# Mutations in a minibinder against UPF0102 protein AMJ68_01540

The target is UPF0102 protein AMJ68_01540 from Pseudomonadota.

Target sequence: MPAKHLQSGREAEDHARRYLARRGLKLVTRNYRSPYGEIDLIMRERDMLVFVEVRFRQNTEFGLAAETVGPRKQARLRATAEHYLMNTKGASDKPCRFDVVALAGDPTNGSINWYPDAF

Starting binder: MSDERRERFEAVKEAFKLVRRFLRERAREARRELEEAKDGGEDGEAVEELLEQLLEYLYLKFEVRRAMWRFEEEQRRRERRR

Here is the predicted structure of the unmutated complex.
């Protein structure tokens, strides 16, 4: 059985994916792994690749600071994104960006904030 | 758009491409050095320093890519205003 925090993370990830899909992004892949880390969602908005970090917090009263992705995590996400770009045919010249999707309260029914081009 | 503005736009795009290519090559070099150090059994401090170098080049590469996209998007917005 997955631990409770792993189940909540998968639920939040699915919620973020559906939220972005309703706003016109298309799923390319999820849980992309590299030697440097993992990207929760890789989406596409027209020609742009969108690398998405999904963050979930049950305590909404401290939410603003939690939406910030720290420098070490940002570096790991960039290295993993680069790994994807180098190992995916036709991707290395595509424009790309990093988004954060922050969910609070309930992973499936709580608030959701989308921060395009967060870092 | 005047011919002079188009020429400047293309020159800036070419400058971005050159810097991006340079950073890509530096990142590839850093990755090779990192892999060689790991395979050669270098100590953890040496390996961490090489990883930091790789990550710095990747940071710069992504920042240049981001700047290039914003520059191109600004030009598209100017062309759509009528």
């Amino acid at each position: 059985m997955p631990a409770k925090h792993l189940q909540s993370g998968r639920e939040a990830e699915d919620h973020a994916r559906r939220y972005l899909a309703r706003r016109g992004l298309k799923l390319v892949t999820r849980n992309y792994r590299s030697p440097y880390g993992e990207i929760d969602l890789i989406m596409r908005e027209r020609d742009m690749l969108v690398f998405v970090e999904v963050r979930f917090r049950q305590n909404t009263e401290f939410g603003l600071a939690a939406e910030t992705v720290g420098p070490r995590k940002q570096a790991r996400l960039r290295a993993t994104a680069e790994h994807y770009l180098m190992n995916t045919k036709g991707a290395s010249d595509k424009p790309c960006r990093f988004d954060v999707v922050a969910l609070a309260g309930d992973p499936t029914n709580g608030s959701i904030n989308w921060y395009p081009d967060a870092f | 758009m005047s011919d002079e503005r188009r020429e400047r736009f293309e020159a800036v795009k070419e400058a971005f491409k050159l810097v991006r290519r340079f950073l890509r090559e530096r990142a590839r070099e850093a990755r090779r050095e990192l892999e060689e150090a790991k395979d050669g059994g270098e100590d953890g401090e040496a390996v961490e320093e090489l990883l930091e170098q790789l990550l710095e080049y990747l940071y710069l590469k992504f920042e240049v890519r981001r700047a290039m996209w914003r520059f191109e998007e600004e030009q598209r917005r100017r062309e759509r205003r009528r």

Every target–binder complex here is a computed model, and every binding outcome is a prediction rather than a measurement.

## Trial 1: K61R

K61R, in the binder's second helix, is predicted to be severely damaging. K61 lies against target E82 and forms a salt bridge with it, whereas the mutant has no reliable modeled placement. Arginine keeps the positive charge, so its longer reach and broader tip may be the difficulty.

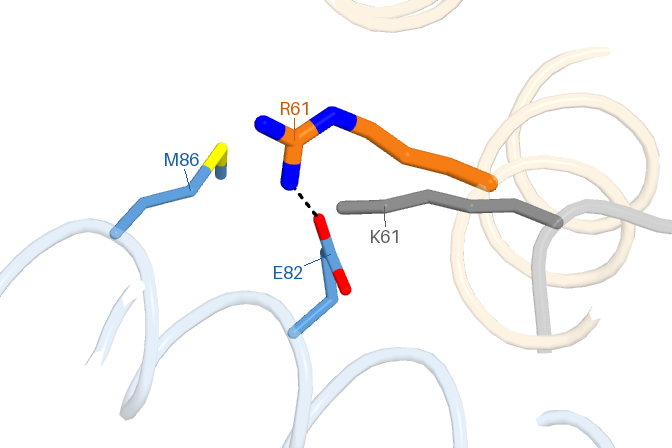
Binder K61R with target E82 and M86, showing the old side chain in gray, the new in orange and target residues in blue. The close-ups each come from a single predicted structure, whose polar contacts are dashed; some don't hold up in repeat predictions, and the text doesn't count them.

## Trial 2: L54F and R66V

Together, L54F and R66V bring a large predicted loss. In the working design, L54 rests on target Y36, while R66 touches target F119 and engages D117 through a salt bridge and a backbone hydrogen bond. Phenylalanine adds bulk and valine removes the charge, but the mutant's position is too uncertain to separate their effects.

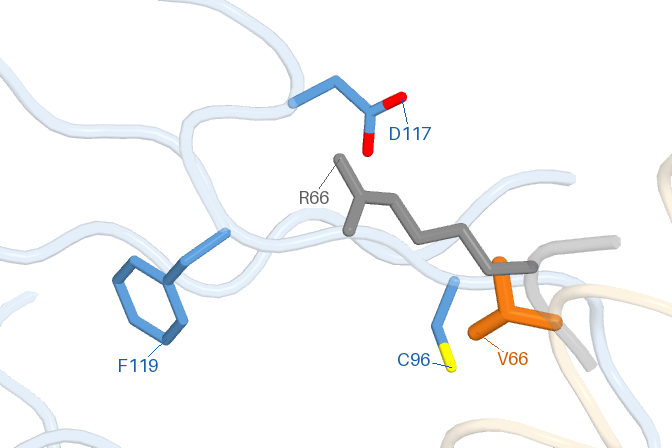
Binder R66V with target C96, D117 and F119.

## Trial 3: L51M and F62P

The predicted effect of L51M with F62P is strongly negative. Binder L51 touches target Y36, and F62 nestles among target R78, A81, E82, L85, C96 and F98. Proline removes that ring and can disturb a helix, making it the likelier cause, though no dependable complex emerges and methionine is not tested alone.

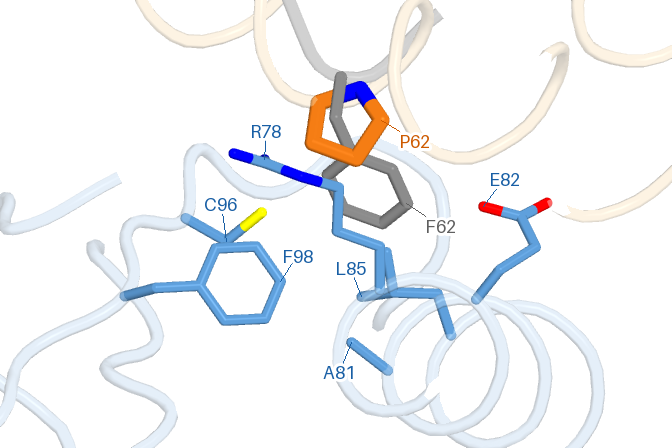
Binder F62P with target R78, A81, E82, L85, C96 and F98.

## Trial 4: R66M and W69V

R66M and W69V are predicted to be highly damaging as a pair. Methionine cannot reproduce the salt bridge to target D117, and valine is much smaller than the tryptophan covering target M48 and P95. The binder finds no clear position, leaving each mutation's share unknown.

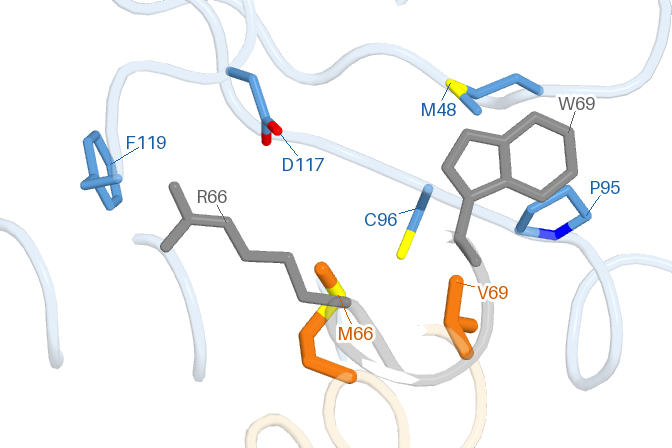
Binder R66M and W69V with target M48, P95, C96, D117 and F119.

## Trial 5: R65K and R66Y

A large predicted loss follows R65K with R66Y. Binder R65 touches target C96 and hydrogen-bonds to the backbone of S92, in a target loop. Lysine offers less reach for that bond, and tyrosine gives up the neighboring charge pair with D117. Either could matter, but the mutant's contacts cannot be established.

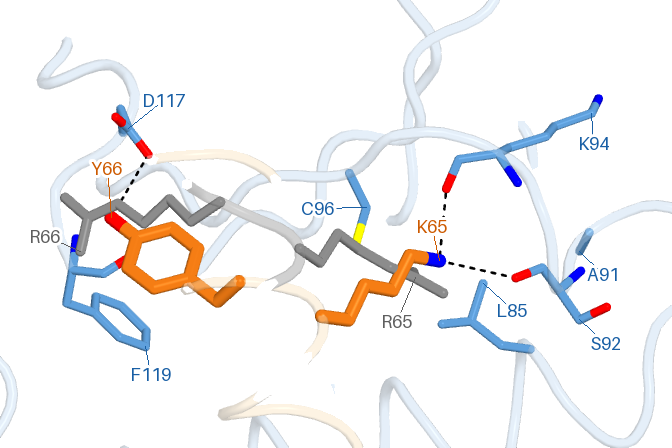
Binder R65K and R66Y with target L85, A91, S92, K94, C96, D117 and F119.

## Trial 6: L54P

L54P alone has a sharply negative predicted effect. The leucine lies against target Y36, and with proline the model no longer settles on a complex. Lost nonpolar contact, a distorted second helix or both could be responsible.

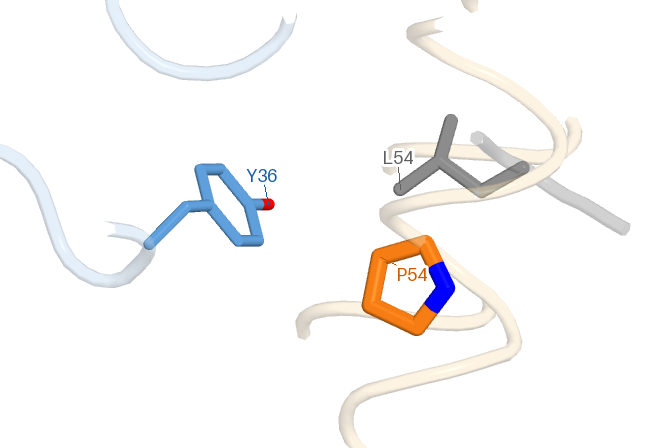
Binder L54P with target Y36.

## Trial 7: K61H and R66Y

Combining K61H with R66Y is predicted to be very damaging. Both original residues form salt bridges, with target E82 and D117 respectively. Histidine is short and mostly neutral, and tyrosine is uncharged, so both pairings are probably forfeited, although the new arrangement is unresolved.

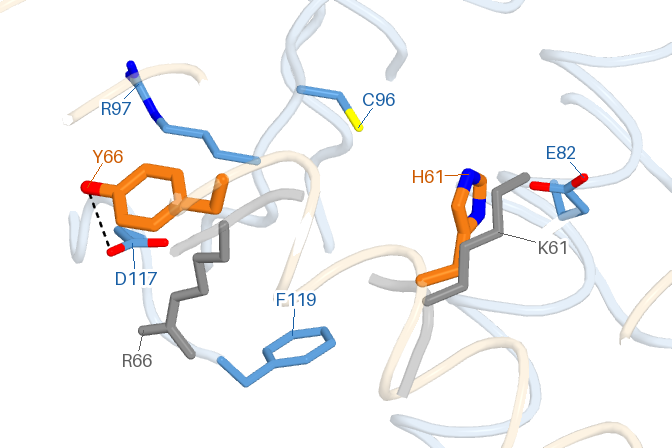
Binder K61H and R66Y with target E82, C96, R97, D117 and F119.

## Trial 8: F62Y and R66M

F62Y with R66M gives a large predicted loss. Tyrosine adds a hydroxyl to the ring seated between target R78 and F98, while methionine removes the charge facing D117. Without a trustworthy model of the pair, neither can be singled out.

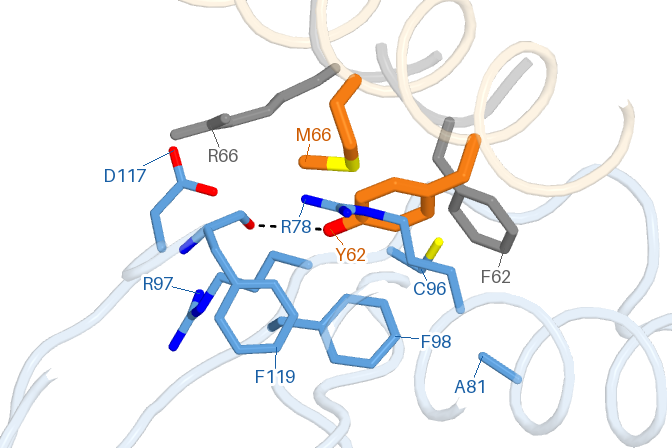
Binder F62Y and R66M with target R78, A81, C96, R97, F98, D117 and F119.

## Trial 9: E63P

E63P is predicted to be tolerated, and the working design stays as it is. The glutamate only grazes target R78, and proline makes no lasting contact. Binder R65 gains a hydrogen bond to the backbone of target K94, while R66 loses its bond to the D117 backbone. The small role of E63 may explain the tolerance, though the contacts do not show how the helix accommodates proline.

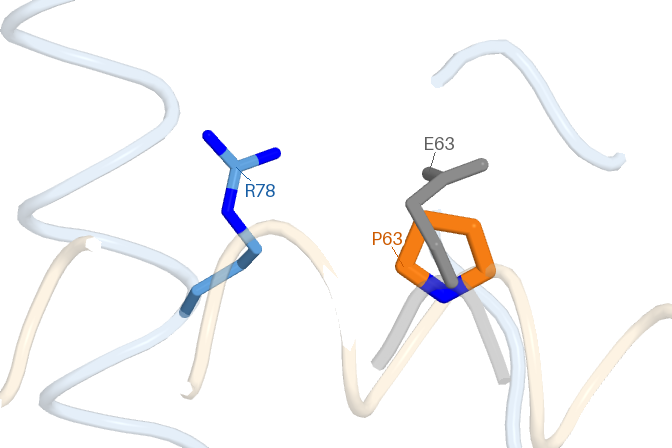
Binder E63P with target R78.

## Trial 10: Y59A and F62Y

Y59A with F62Y is predicted to be advantageous, and this pair enters the working design. A59 still touches target R78, and Y62 keeps the old ring's contacts except E82. Binder L55 and L58 gain target Y36 while leaving A75 and E82 respectively, E63 settles against R78, and R66 loses its hydrogen bond to the D117 backbone.

Shrinking residue 59 may let the helix reseat, but neither mutation is isolated. Tyrosine at 62, also present in trial 8, evidently suits some combinations.

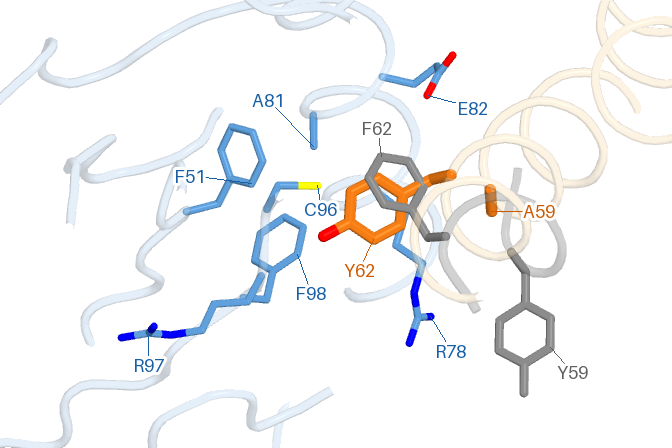
Binder Y59A and F62Y with target F51, R78, A81, E82, C96, R97 and F98.

## Trial 11: E52D and W69V

E52D and W69V yield a predicted gain, and both are carried forward. The shorter D52 preserves a salt bridge with target R72. V69 keeps the contact with target P95 and exchanges M48 for D93, while binder R65 comes against S92 and R66 leaves R97. A compact side chain may fit this target loop well, though the gain belongs to the pair and W69V also appears in the loss of trial 4.

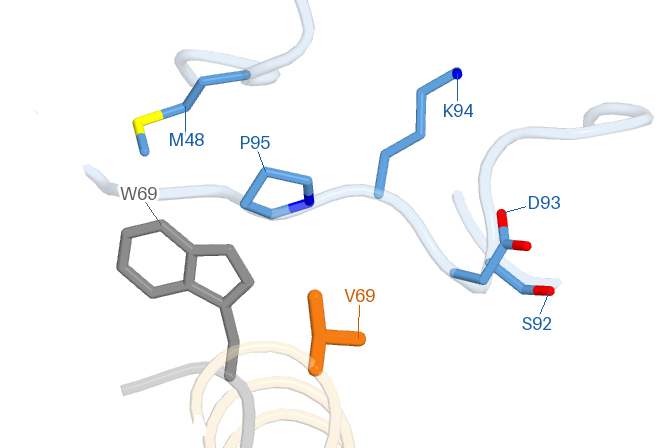
Binder W69V with target M48, S92, D93, K94 and P95.

## Trial 12: E73Q

The predicted effect of E73Q is neutral, so it is not kept. Glutamine touches target P95 where glutamate has no persistent contact in this comparison, but binder R65 no longer rests against S92. These small changes may offset each other.

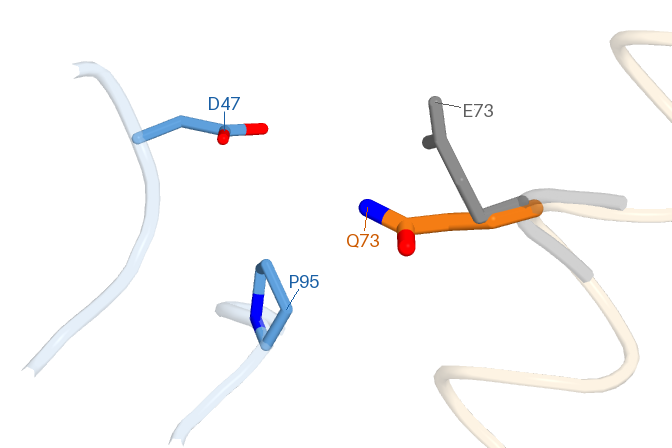
Binder E73Q with target D47 and P95.

## Trial 13: K61L and Y62N

K61L with Y62N is predicted to be severely damaging. Leucine cannot form the salt bridge with target E82, and small, polar asparagine cannot cover the surface around L85, C96 and F98 as tyrosine does. Both are plausible reasons why the binder has no convincing placement.

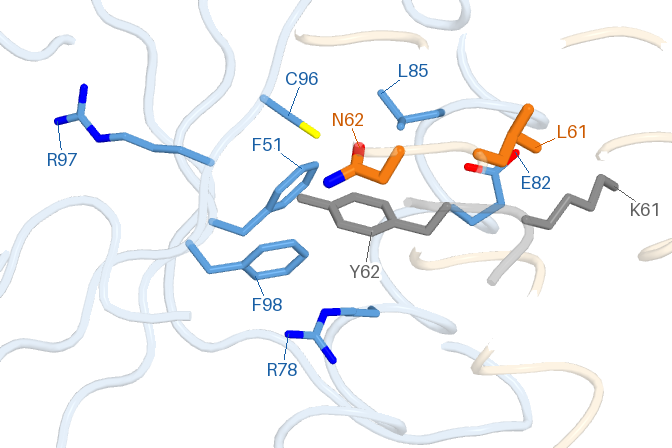
Binder K61L and Y62N with target F51, R78, E82, L85, C96, R97 and F98.

## Trial 14: Y62E and V69E

For Y62E with V69E, the predicted effect is strongly negative. One carboxylate replaces the ring in a largely nonpolar pocket bordered by target E82, and the other replaces the valine beside target D93 and P95. Charge burial and repulsion are likely costs, though no reliable complex is available to confirm them.

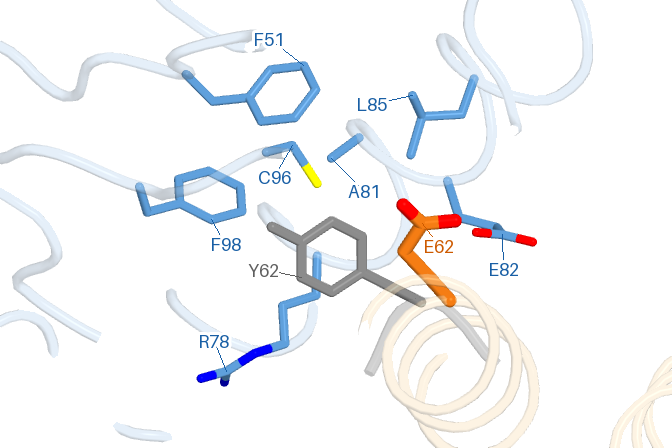
Binder Y62E, laid onto the earlier design's pose, with target F51, R78, A81, E82, L85, C96 and F98.

## Trial 15: L55V

L55V produces a predicted gain and joins the working design. Valine retains leucine's contacts with target Y36 and R76 and adds A75. Binder L51 also reaches Y36, and A59 reaches A75. The shorter side chain probably lets the binder and target helices fit more closely.

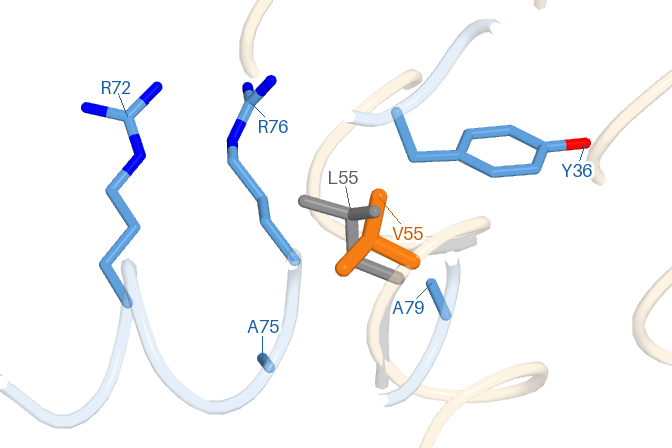
Binder L55V with target Y36, R72, A75, R76 and A79.

## Trial 16: R66M and E73Q

R66M with E73Q is predicted to be tolerated, leaving the working design unchanged. Methionine still touches target C96 but gives up arginine's hydrogen bond to that backbone and its salt bridge with D117. Q73 only brushes target P95, which E73 rests against in this comparison, but removes a negative charge near D47.

Relief of that repulsion may compensate, or the improved interface may depend less on R66. Either way, the earlier losses involving position 66 do not make arginine indispensable.

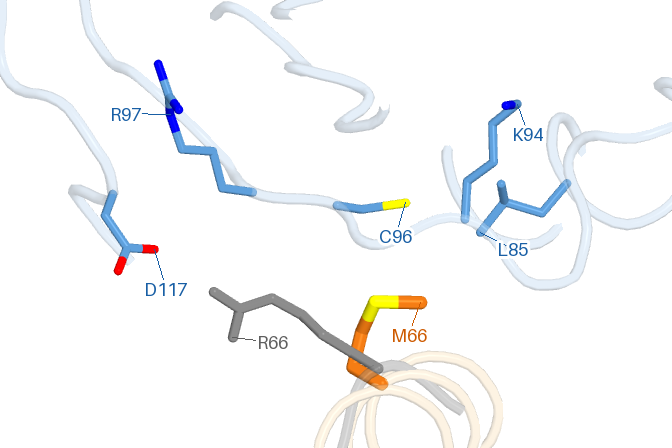
Binder R66M with target L85, K94, C96, R97 and D117.

## The final design

The best design overall comes from trial 15 and carries E52D, L55V, Y59A, F62Y and W69V. Its predicted binding is far better than that of the starting binder, and its interface is modeled with confidence.

Final binder: MSDERRERFEAVKEAFKLVRRFLRERAREARRELEEAKDGGEDGEAVEELLDQLVEYLALKYEVRRAMVRFEEEQRRRERRR

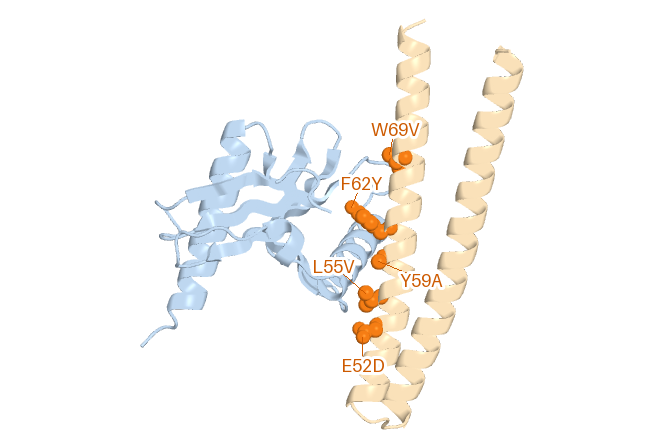
The final complex, with the target pale blue, the binder pale orange and side chains that differ from the start as orange spheres.

## What the predictions favor

The predictions favor a binder helix with an aromatic ring at 62, seated among target R78, A81, L85, C96 and F98. Leucines at 51, 54 and 58 gather around target Y36, which also hydrogen-bonds to R31 from the binder's first helix. Compact side chains suit the flanks: valine at 55 and alanine at 59 against the target helix around A75, and valine at 69 against D93 and P95. Only the valine at 55 has a predicted benefit shown on its own.

Complementary charges surround this core. Binder E48 and D52 pair with target R72 and R76, E63 with R78, and K61 with E82, where even arginine is a poor substitute. Binder R65 and R66 hydrogen-bond to the target backbone at S92 and C96. R66 also pairs with D117, although methionine is tolerated there in the final design alongside E73Q.

The predictions argue against proline at 54, replacing K61, and combinations that remove the ring at 62 or put acids at both 62 and 69. Positions 63 and 73 appear more forgiving.